Reshaping a minibinder against a PepSY-like protein

The target is a beta-lactamase-inhibitor-like, PepSY-like protein from Bacteroidota, possibly a single domain of a longer chain. The site spans its beta strands, neighbouring loops and the hydrophobic helix at its N-terminus.

Target sequence: MKKIFLGLLAATVLWSCNFLNKGYQDSESFKELKEELIKKFGKDAYYTSFTIANDKNATIVSVTETDNPSSLKMAEWMKLNGVWKQNADVTLEVSEGSKAEDFMFQLDKTMNMELLGKLVDEAKQKVISEKNIKEVNVKMVSFSAPDDGDFSHAQYYIIIEPKQGGTDFKFSYNLDGTLAKFDY

The binder has 69 residues, forming two helices with a strand between them, and starts as: DEDDDDEEEEIIEEIVDYLLDIILSYYGQAREIQRERQEDKDGGVRRHYKNSSEENLRKFLYDFIKEAM

A model of the two together, with the target as the first chain:
């Protein structure tokens, strides 16, 4: 009884804070996110990970970023309800003689945010048309720097979910935008 | 008014519990995969997270919600 009442109050607060809006559902929103990342972290920032997670009541963006790869120090950041906060400190360990930036990516040099937005559009349309599903959501988007520094096999991961429920549709795309895998 | 403060704290804690459950459900698989792939290879990289416990994440979310309210 009390937990049900508190749950209703929590949902009301989430509505008031606009937590219930699902973000990053189309290519235009990815263009906006790119500009936001550039504004927050700088156009030359280095990253090891980028993730978007959407749930019915929250959208969370997480990145691991540094301005100085040679420092071997990075920060994990989360954006929740329009606000960025640092969640963790990260320390890298690289082999002697290796350059830390070889295990990182930059926007528009390795990880193409605008292409990723188009791939999101394509993935949604593929599920709608080929599986006869009327409405879908982007559940998760992810890109991570390969641990071996070989970006030739790096992939964009996109998870599409039906709004009415059912199985998740998982997409892996190569850096050039070609579909590598489609699982459900 | 002390009752109001207690009720606000309970609401914040409920929101934090909900968000933490979302984060652990969606990001945990990715983080677990990343941790399991720590390799000692020439040219390899390992990532060492600090202050990335569930308790620290809960405190981080609490601060977010408190500031938003």
């Amino acid at each position: 009884m009390k937990k049900i009442f508190l749950g209703l109050l929590a949902a009301t607060v989430l509505w008031s804070c606009n937590f219930l809006n699902k973000g990053y559902q189309d290519s235009e929103s990815f263009k906006e996110l790119k500009e936001e990342l550039i504004k927050k972290f700088g156009k030359d920032a280095y990253y090891t990970s980028f993730t978007i997670a959407n749930d019915k009541n929250a959208t969370i963006v997480s990145v691991t970023e540094t301005d100085n790869p040679s420092s071997l120090k990075m920060a994990e950041w989360m954006k929740l309800n329009g606000v960025w906060k640092q969640n963790a400190d990260v320390t890298l360990e690289v082999s002697e003689g290796s350059k830390a930036e070889d295990f990182m990516f930059q926007l528009d040099k390795t990880m193409n945010m605008e292409l990723l937005g188009k791939l999101v559009d394509e993935a949604k349309q593929k599920v709608i048309s080929e599986k006869n599903i009327k409405e879908v959501n982007v559940k998760m988007v992810s890109f991570s720097a390969p641990d071996d520094g070989d970006f030739s096999h790096a992939q964009y991961y996109i998870i599409i979910e039906p709004k009415q429920g059912g199985t998740d549709f998982k997409f892996s795309y190569n850096l050039d935008g070609t579909l590598a895998k489609f699982d459900y | 008014d002390e009752d109001d403060d207690d009720e606000e704290e309970e609401i914040i804690e409920e929101i934090v519990d909900y968000l933490l459950d979302i984060i652990l459900s969606y990001y945990g698989q990715a983080r677990e995969i990343q941790r399991e792939r720590q390799e000692d290879k020439d040219g390899g990289v390992r990532r060492h997270y600090k202050n990335s416990s569930e308790e620290n994440l809960r405190k981080f979310l609490y601060d977010f919600i408190k500031e938003a309210m």

Every structure here, and every change in binding, is a computer's prediction rather than a measurement. Each mutant is built on the best design so far, the incumbent, and compared with it. Substituted residues always belong to the binder, and the partners they touch belong to the target.

What does Ala68→Leu do at the end of the second helix? The alanine has no dependable partner, since the starting design cannot be placed reliably on the target. The substitution is predicted to boost binding greatly, and this mutant becomes the incumbent. Leu68 rests against Val83, so the longer hydrophobic side chain probably supplies an anchor that alanine is too short to offer.

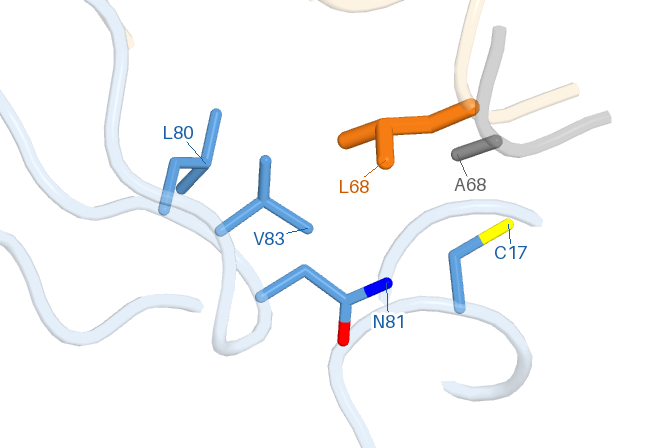
Ala68→Leu beside the target's Leu80, Asn81 and Val83, with the old side chain gray, the new one orange and target residues blue. The close-ups each come from a single predicted structure, whose polar contacts are dashed; the text counts only contacts that most of the models share.

How about Gly44→Asp, in the loop before the strand, where glycine's backbone hydrogen-bonds to Ser95? Computed binding stays about level, and the incumbent remains. Aspartate adds a side-chain bond to Ser95, a backbone bond to Asp147 and contact with Phe103. Farther off, binder Glu67 loses its salt bridge to Lys85, which may cancel these gains.

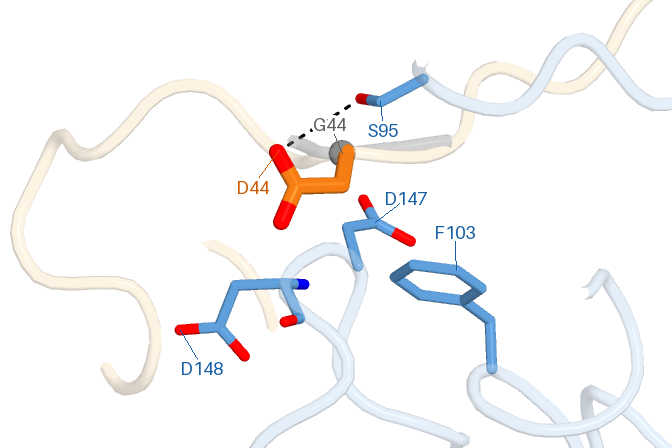
Gly44→Asp with the target's Ser95, Phe103 and Asp147.

What happens with Phe60→Tyr and Glu67→Met? Both are in the second helix, where Phe60 lies against Met78, Lys85, Gln86 and Asn87, and Glu67 pairs with Lys85. The modelled interaction gets much weaker, and no reliable binding arrangement emerges. Methionine cannot keep the salt bridge, and tyrosine's hydroxyl may be unwelcome in a snug patch, but either could be responsible.

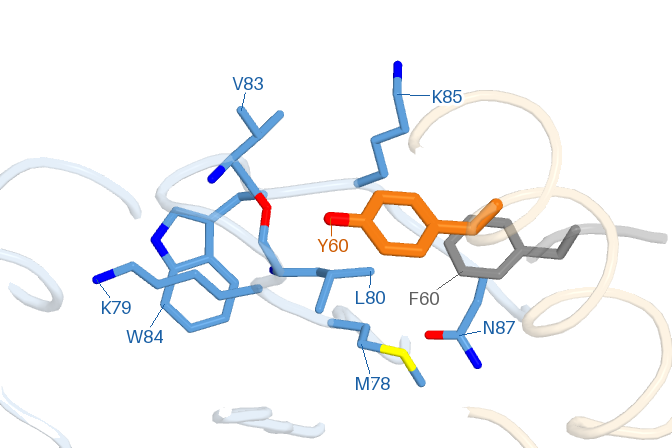
Phe60→Tyr laid onto the earlier pose, near the target's Met78, Lys85 and Asn87.

Does Ser52→Gly matter, at a loop position that only grazes Ala88? Predicted binding is essentially unchanged, so serine stays. Glycine grazes the same residue, suggesting that this side chain contributes little.

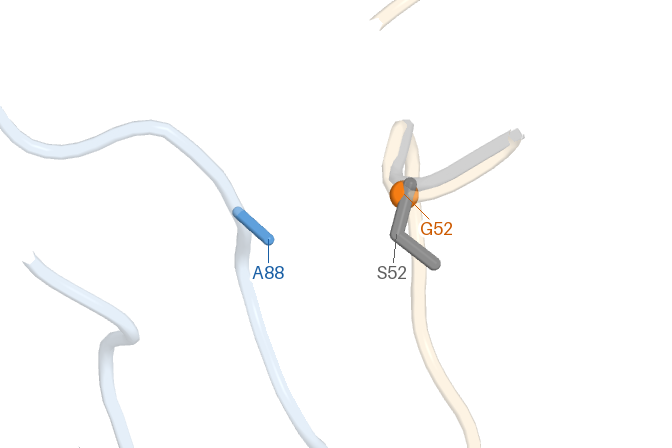
Ser52→Gly beside the target's Ala88.

What of Tyr26→Ile with Phe60→Trp? Tyr26, in the first helix, touches Ala53 and Lys139 and hydrogen-bonds to the Asn54 backbone, while Phe60 occupies its patch by Met78. Computed binding goes down, and the binder shifts. Ile26 meets Ala53, Asp55 and Ile60, but Trp60 keeps only Lys85. The larger ring may fit poorly, though its effect cannot be separated from the isoleucine's.

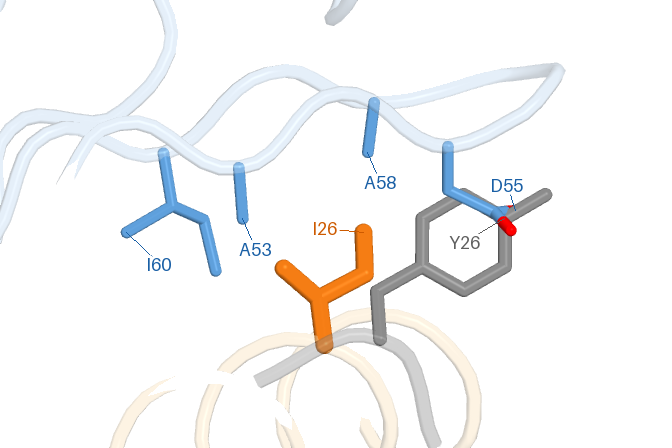
Tyr26→Ile, with the old binder laid onto the new pose, near the target's Ala53, Asp55 and Ile60.

Where do Tyr27→Ala, Tyr49→Arg and Phe64→Met lead? Tyr27 touches Thr51 and Ser62, the strand's Tyr49 lies on Val90, and Phe64 covers Leu80, Val83 and Lys85. Together they are predicted to diminish binding sharply. In a shifted pose, Ala27 has no steady partner, Met64 moves to the target's Phe19 and Asn81, and Arg49 forms a salt bridge with Glu76. The lost aromatic packing plausibly outweighs that new pairing.

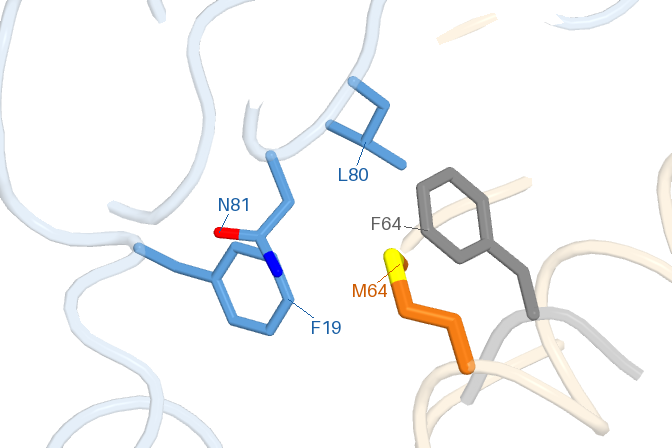
Phe64→Met, with the old binder laid onto the new pose, near the target's Phe19, Leu80 and Asn81.

And Ala30→Gly with Phe60→His? Ala30, in the first helix, just brushes Met140 and Ser142, while Phe60 packs between Met78 and Lys85. Computed binding falls steeply, leaving no trustworthy pose. Glycine tends to loosen helices, and histidine is smaller and more polar than phenylalanine, so both may contribute.

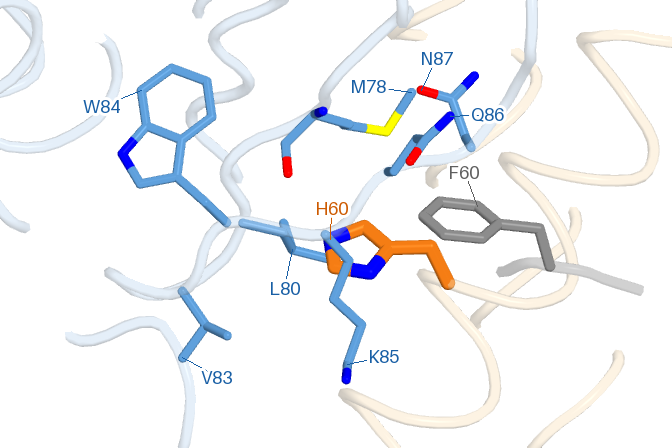
Phe60→His laid onto the earlier pose, near the target's Met78, Lys85 and Gln86.

What follows from Gln34→Arg, Lys50→His and Glu67→Phe? Gln34 hydrogen-bonds to Ser144, Lys50 holds Asp89 through backbone bonding and packing, and Glu67 pairs with Lys85. The modelled interaction gets weaker. Arg34 gains a salt bridge to Asp147 and His50 a bond to Thr91, but Phe67 finds no lasting partner. The pose also shifts, and binder Ile11, Ile15 and Tyr18 lose contacts with the target's N-terminal helix, perhaps costing more than the polar gains return.

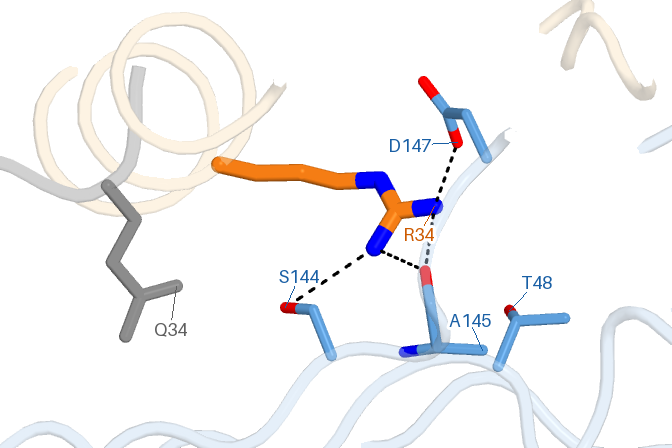
Gln34→Arg, with the old binder laid onto the new pose, near the target's Ser144 and Asp147.

How does the strand respond to Arg47→Ile and Tyr49→Lys? Arg47 lies over Val90 and Leu92 and pairs with Asp147, while Tyr49 touches Val90. Computed binding goes up, and both substitutions enter the incumbent. Ile47 gives up the salt bridge but keeps Leu92, and its branched shape suits a strand. Lys49 lays its stem along Ala88 and Val90 and pairs with Glu76. That blend of packing and charge may help, since the earlier Arg49 offered only the salt bridge, though neither substitution is tested alone.

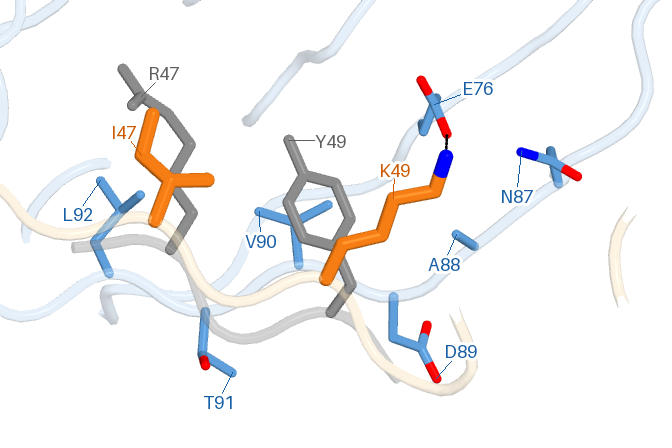
Arg47→Ile and Tyr49→Lys with the target's Glu76, Ala88, Val90 and Leu92.

What comes of Asp3→Leu, Tyr18→Met and His48→Thr? Asp3 has no steady partner, Tyr18 packs and hydrogen-bonds at Asp55 and Asn57, and His48 bonds to Glu93 and, by its backbone, to Thr91. The trio is predicted to diminish binding. Leu3 stays unengaged, Met18 turns to Ala10 and Leu14, and Thr48 retains only the backbone bond. The lost side-chain hydrogen bonds are a likely cause.

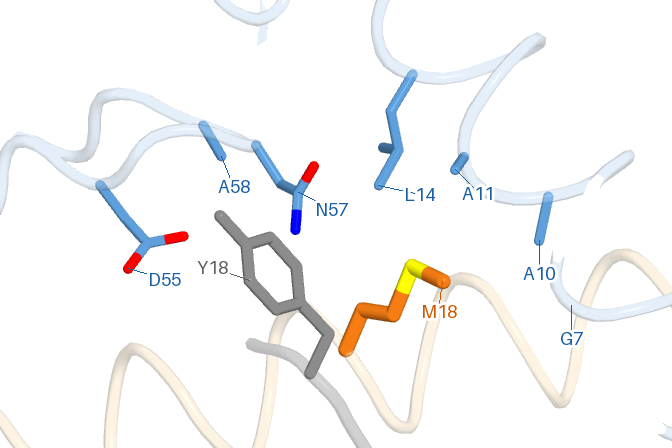
Tyr18→Met among the target's Ala10, Leu14, Asp55 and Asn57.

What do Ile22→Phe, Phe64→His and Leu68→Tyr bring? Ile22 touches Asp55, Phe64 and Leu68 share Leu80 and Val83, and Phe64 also reaches Lys85. The modelled interaction becomes far weaker. Phe22 spreads across Ala53, Asn54, Asp55, Ala58 and Ile60, yet binder Tyr18 loses contacts with Asp55 and Asn57. His64 bonds to the Leu80 backbone but leaves Lys85, and Tyr68 moves to Cys17. More polar rings probably suit the Leu80 and Val83 surface poorly.

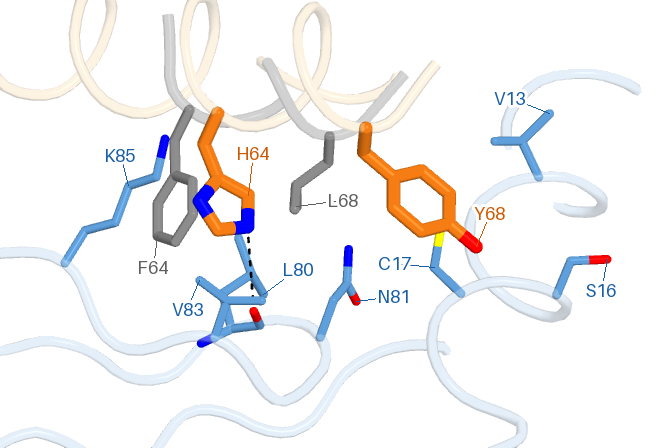
Phe64→His and Leu68→Tyr near the target's Cys17, Leu80, Val83 and Lys85.

How do Gln34→Met, Lys49→Asn and Leu68→Asp fare? Gln34 now bonds to the Ala145 backbone, Lys49 pairs with Glu76, and Leu68 covers Leu80 and Val83. Computed binding declines. Met34 packs against Ser144 and Tyr157, Asn49 reduces the salt bridge to a hydrogen bond, and Asp68 bonds to Asn81 instead of packing. Each surrenders an interaction, so the cost may be shared.

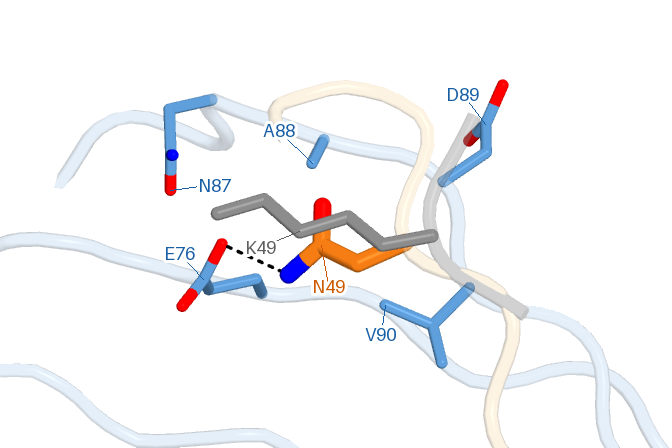
Lys49→Asn with the target's Glu76, Ala88 and Val90.

What about Ile23→Ala, Gln34→Gly and Glu67→Leu? Ile23 sits on the target's Ile60 and Met78, Gln34 bonds to Ala145, and Glu67 pairs with Lys85. These are predicted to diminish binding severely, and the binder can no longer be placed with confidence. Removing hydrophobic bulk, a hydrogen bond and a salt bridge at once is presumably too much.

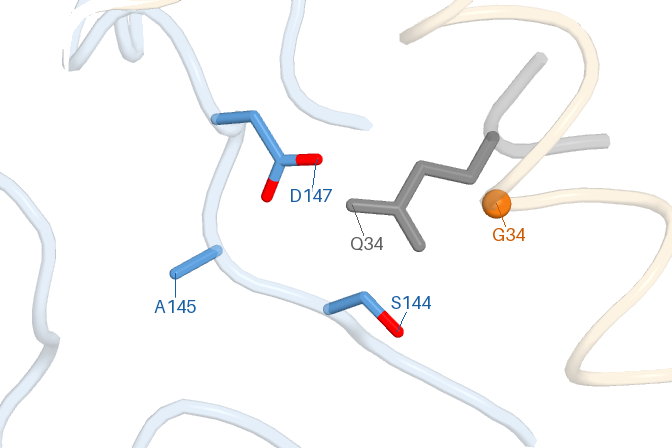
Gln34→Gly near the target's Ser144, Ala145 and Asp147.

What is the effect of Ala30→Gln and Leu61→Phe? Ala30 skims Met140 and Ser142, and Leu61, in the second helix, has no regular partner. The modelled interaction holds roughly steady, and neither is kept. Gln30 bonds to Ser142 and Phe61 reaches the target's Ile60 and Met78, while binder Tyr26 trades Ala53 and Asn54 for Thr51. The contacts may be rearranged more than improved.

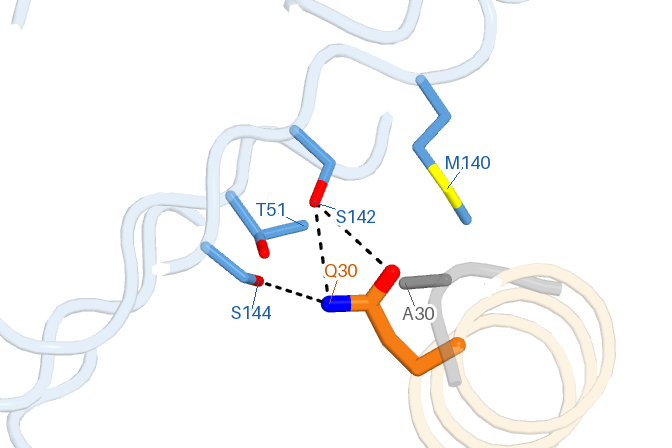
Ala30→Gln with the target's Thr51, Met140 and Ser142.

What happens under Tyr26→Ala, Arg37→Leu and Lys50→Thr? Tyr26 contacts Ala53, Asn54, Lys139 and Met140, Arg37 leans on Gln155, and Lys50 holds Asp89. The modelled interaction gets stronger, making this mutant the incumbent. Ala26 touches only Met140, Leu37 keeps Gln155, and Thr50 adds a bond to the Asp89 backbone. Elsewhere, binder Glu36 pairs with Lys181 and binder Leu57 reaches Met78, while Leu68 slips off Val83. Less bulk at 26 may let the helix settle, but the contacts do not clearly explain the gain.

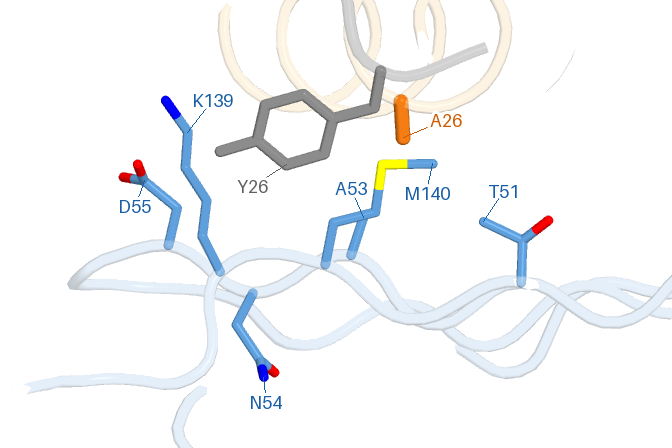
Tyr26→Ala near the target's Ala53, Asn54, Lys139 and Met140.

And what of Ile22→Met, Ser25→Thr and Ile33→Arg, all in the first helix? Ile22 now touches Ala53, Asp55 and Ile60, Ser25 has no steady partner, and Ile33 lies on Tyr157. They are predicted to boost binding, and all are kept. Met22 extends across Ala53, Asn54, Asp55 and Ala58, while Thr25 stays unengaged. Arg33 retains Tyr157 and bonds to Gln155 and Ser172, despite the like charge of nearby Lys181. Those bonds may help, as may methionine's flexibility, which preserves binder Tyr18's contact with Asp55, lost in the Phe22 mutant.

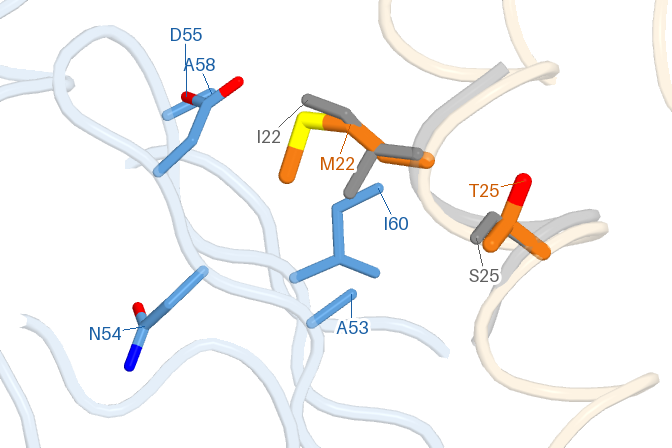
Ile22→Met and Ser25→Thr near the target's Ala53, Asn54, Asp55 and Ala58.

This mutant is the best overall, with a confidently modelled interface and far stronger predicted binding than the start.

Final sequence: DEDDDDEEEEIIEEIVDYLLDMILTAYGQARERQRELQEDKDGGVRIHKTNSSEENLRKFLYDFIKELM

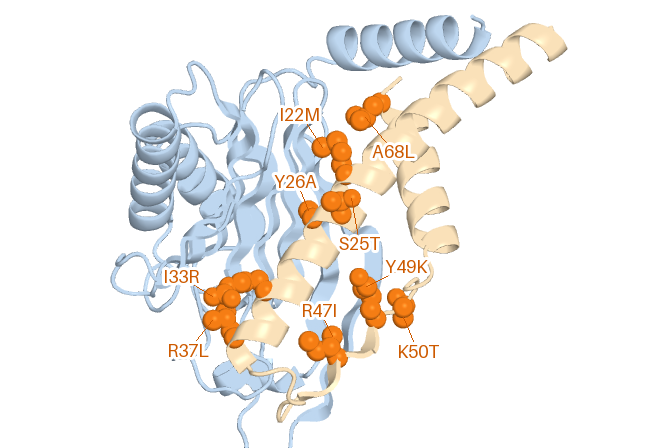
The final complex, target pale blue and binder pale orange, with side chains that differ from the start as orange spheres.

What, then, does this target want? Most substitutions come in groups, so single preferences are tentative. Along the first helix, the predictions favor hydrophobic residues at 11 and 15 against the target's N-terminal helix, and at 19 and 23 against its Ile60. They favor Tyr18 bonding to Asp55 and Asn57, Tyr27 bonding to Ser62 and Glu76, flexible Met22, small Ala26, and Arg33 and Gln34 as hydrogen-bonding partners.

In and around the strand, they favor backbone pairing with the target from Asp89 to Ser95, with Ile47 on Leu92, His48 at Glu93, Lys49 at Glu76 and Thr50 at Asp89. The second helix does best with phenylalanines at 60 and 64 over the Met78 to Lys85 region, Glu67 opposite Lys85, and leucine at 68, the only gain traced to a single substitution.

The predictions discourage polar or larger replacements for those phenylalanines, a hydrophobic residue at 67, glycine in the first helix, and any new contact bought by disturbing these anchors.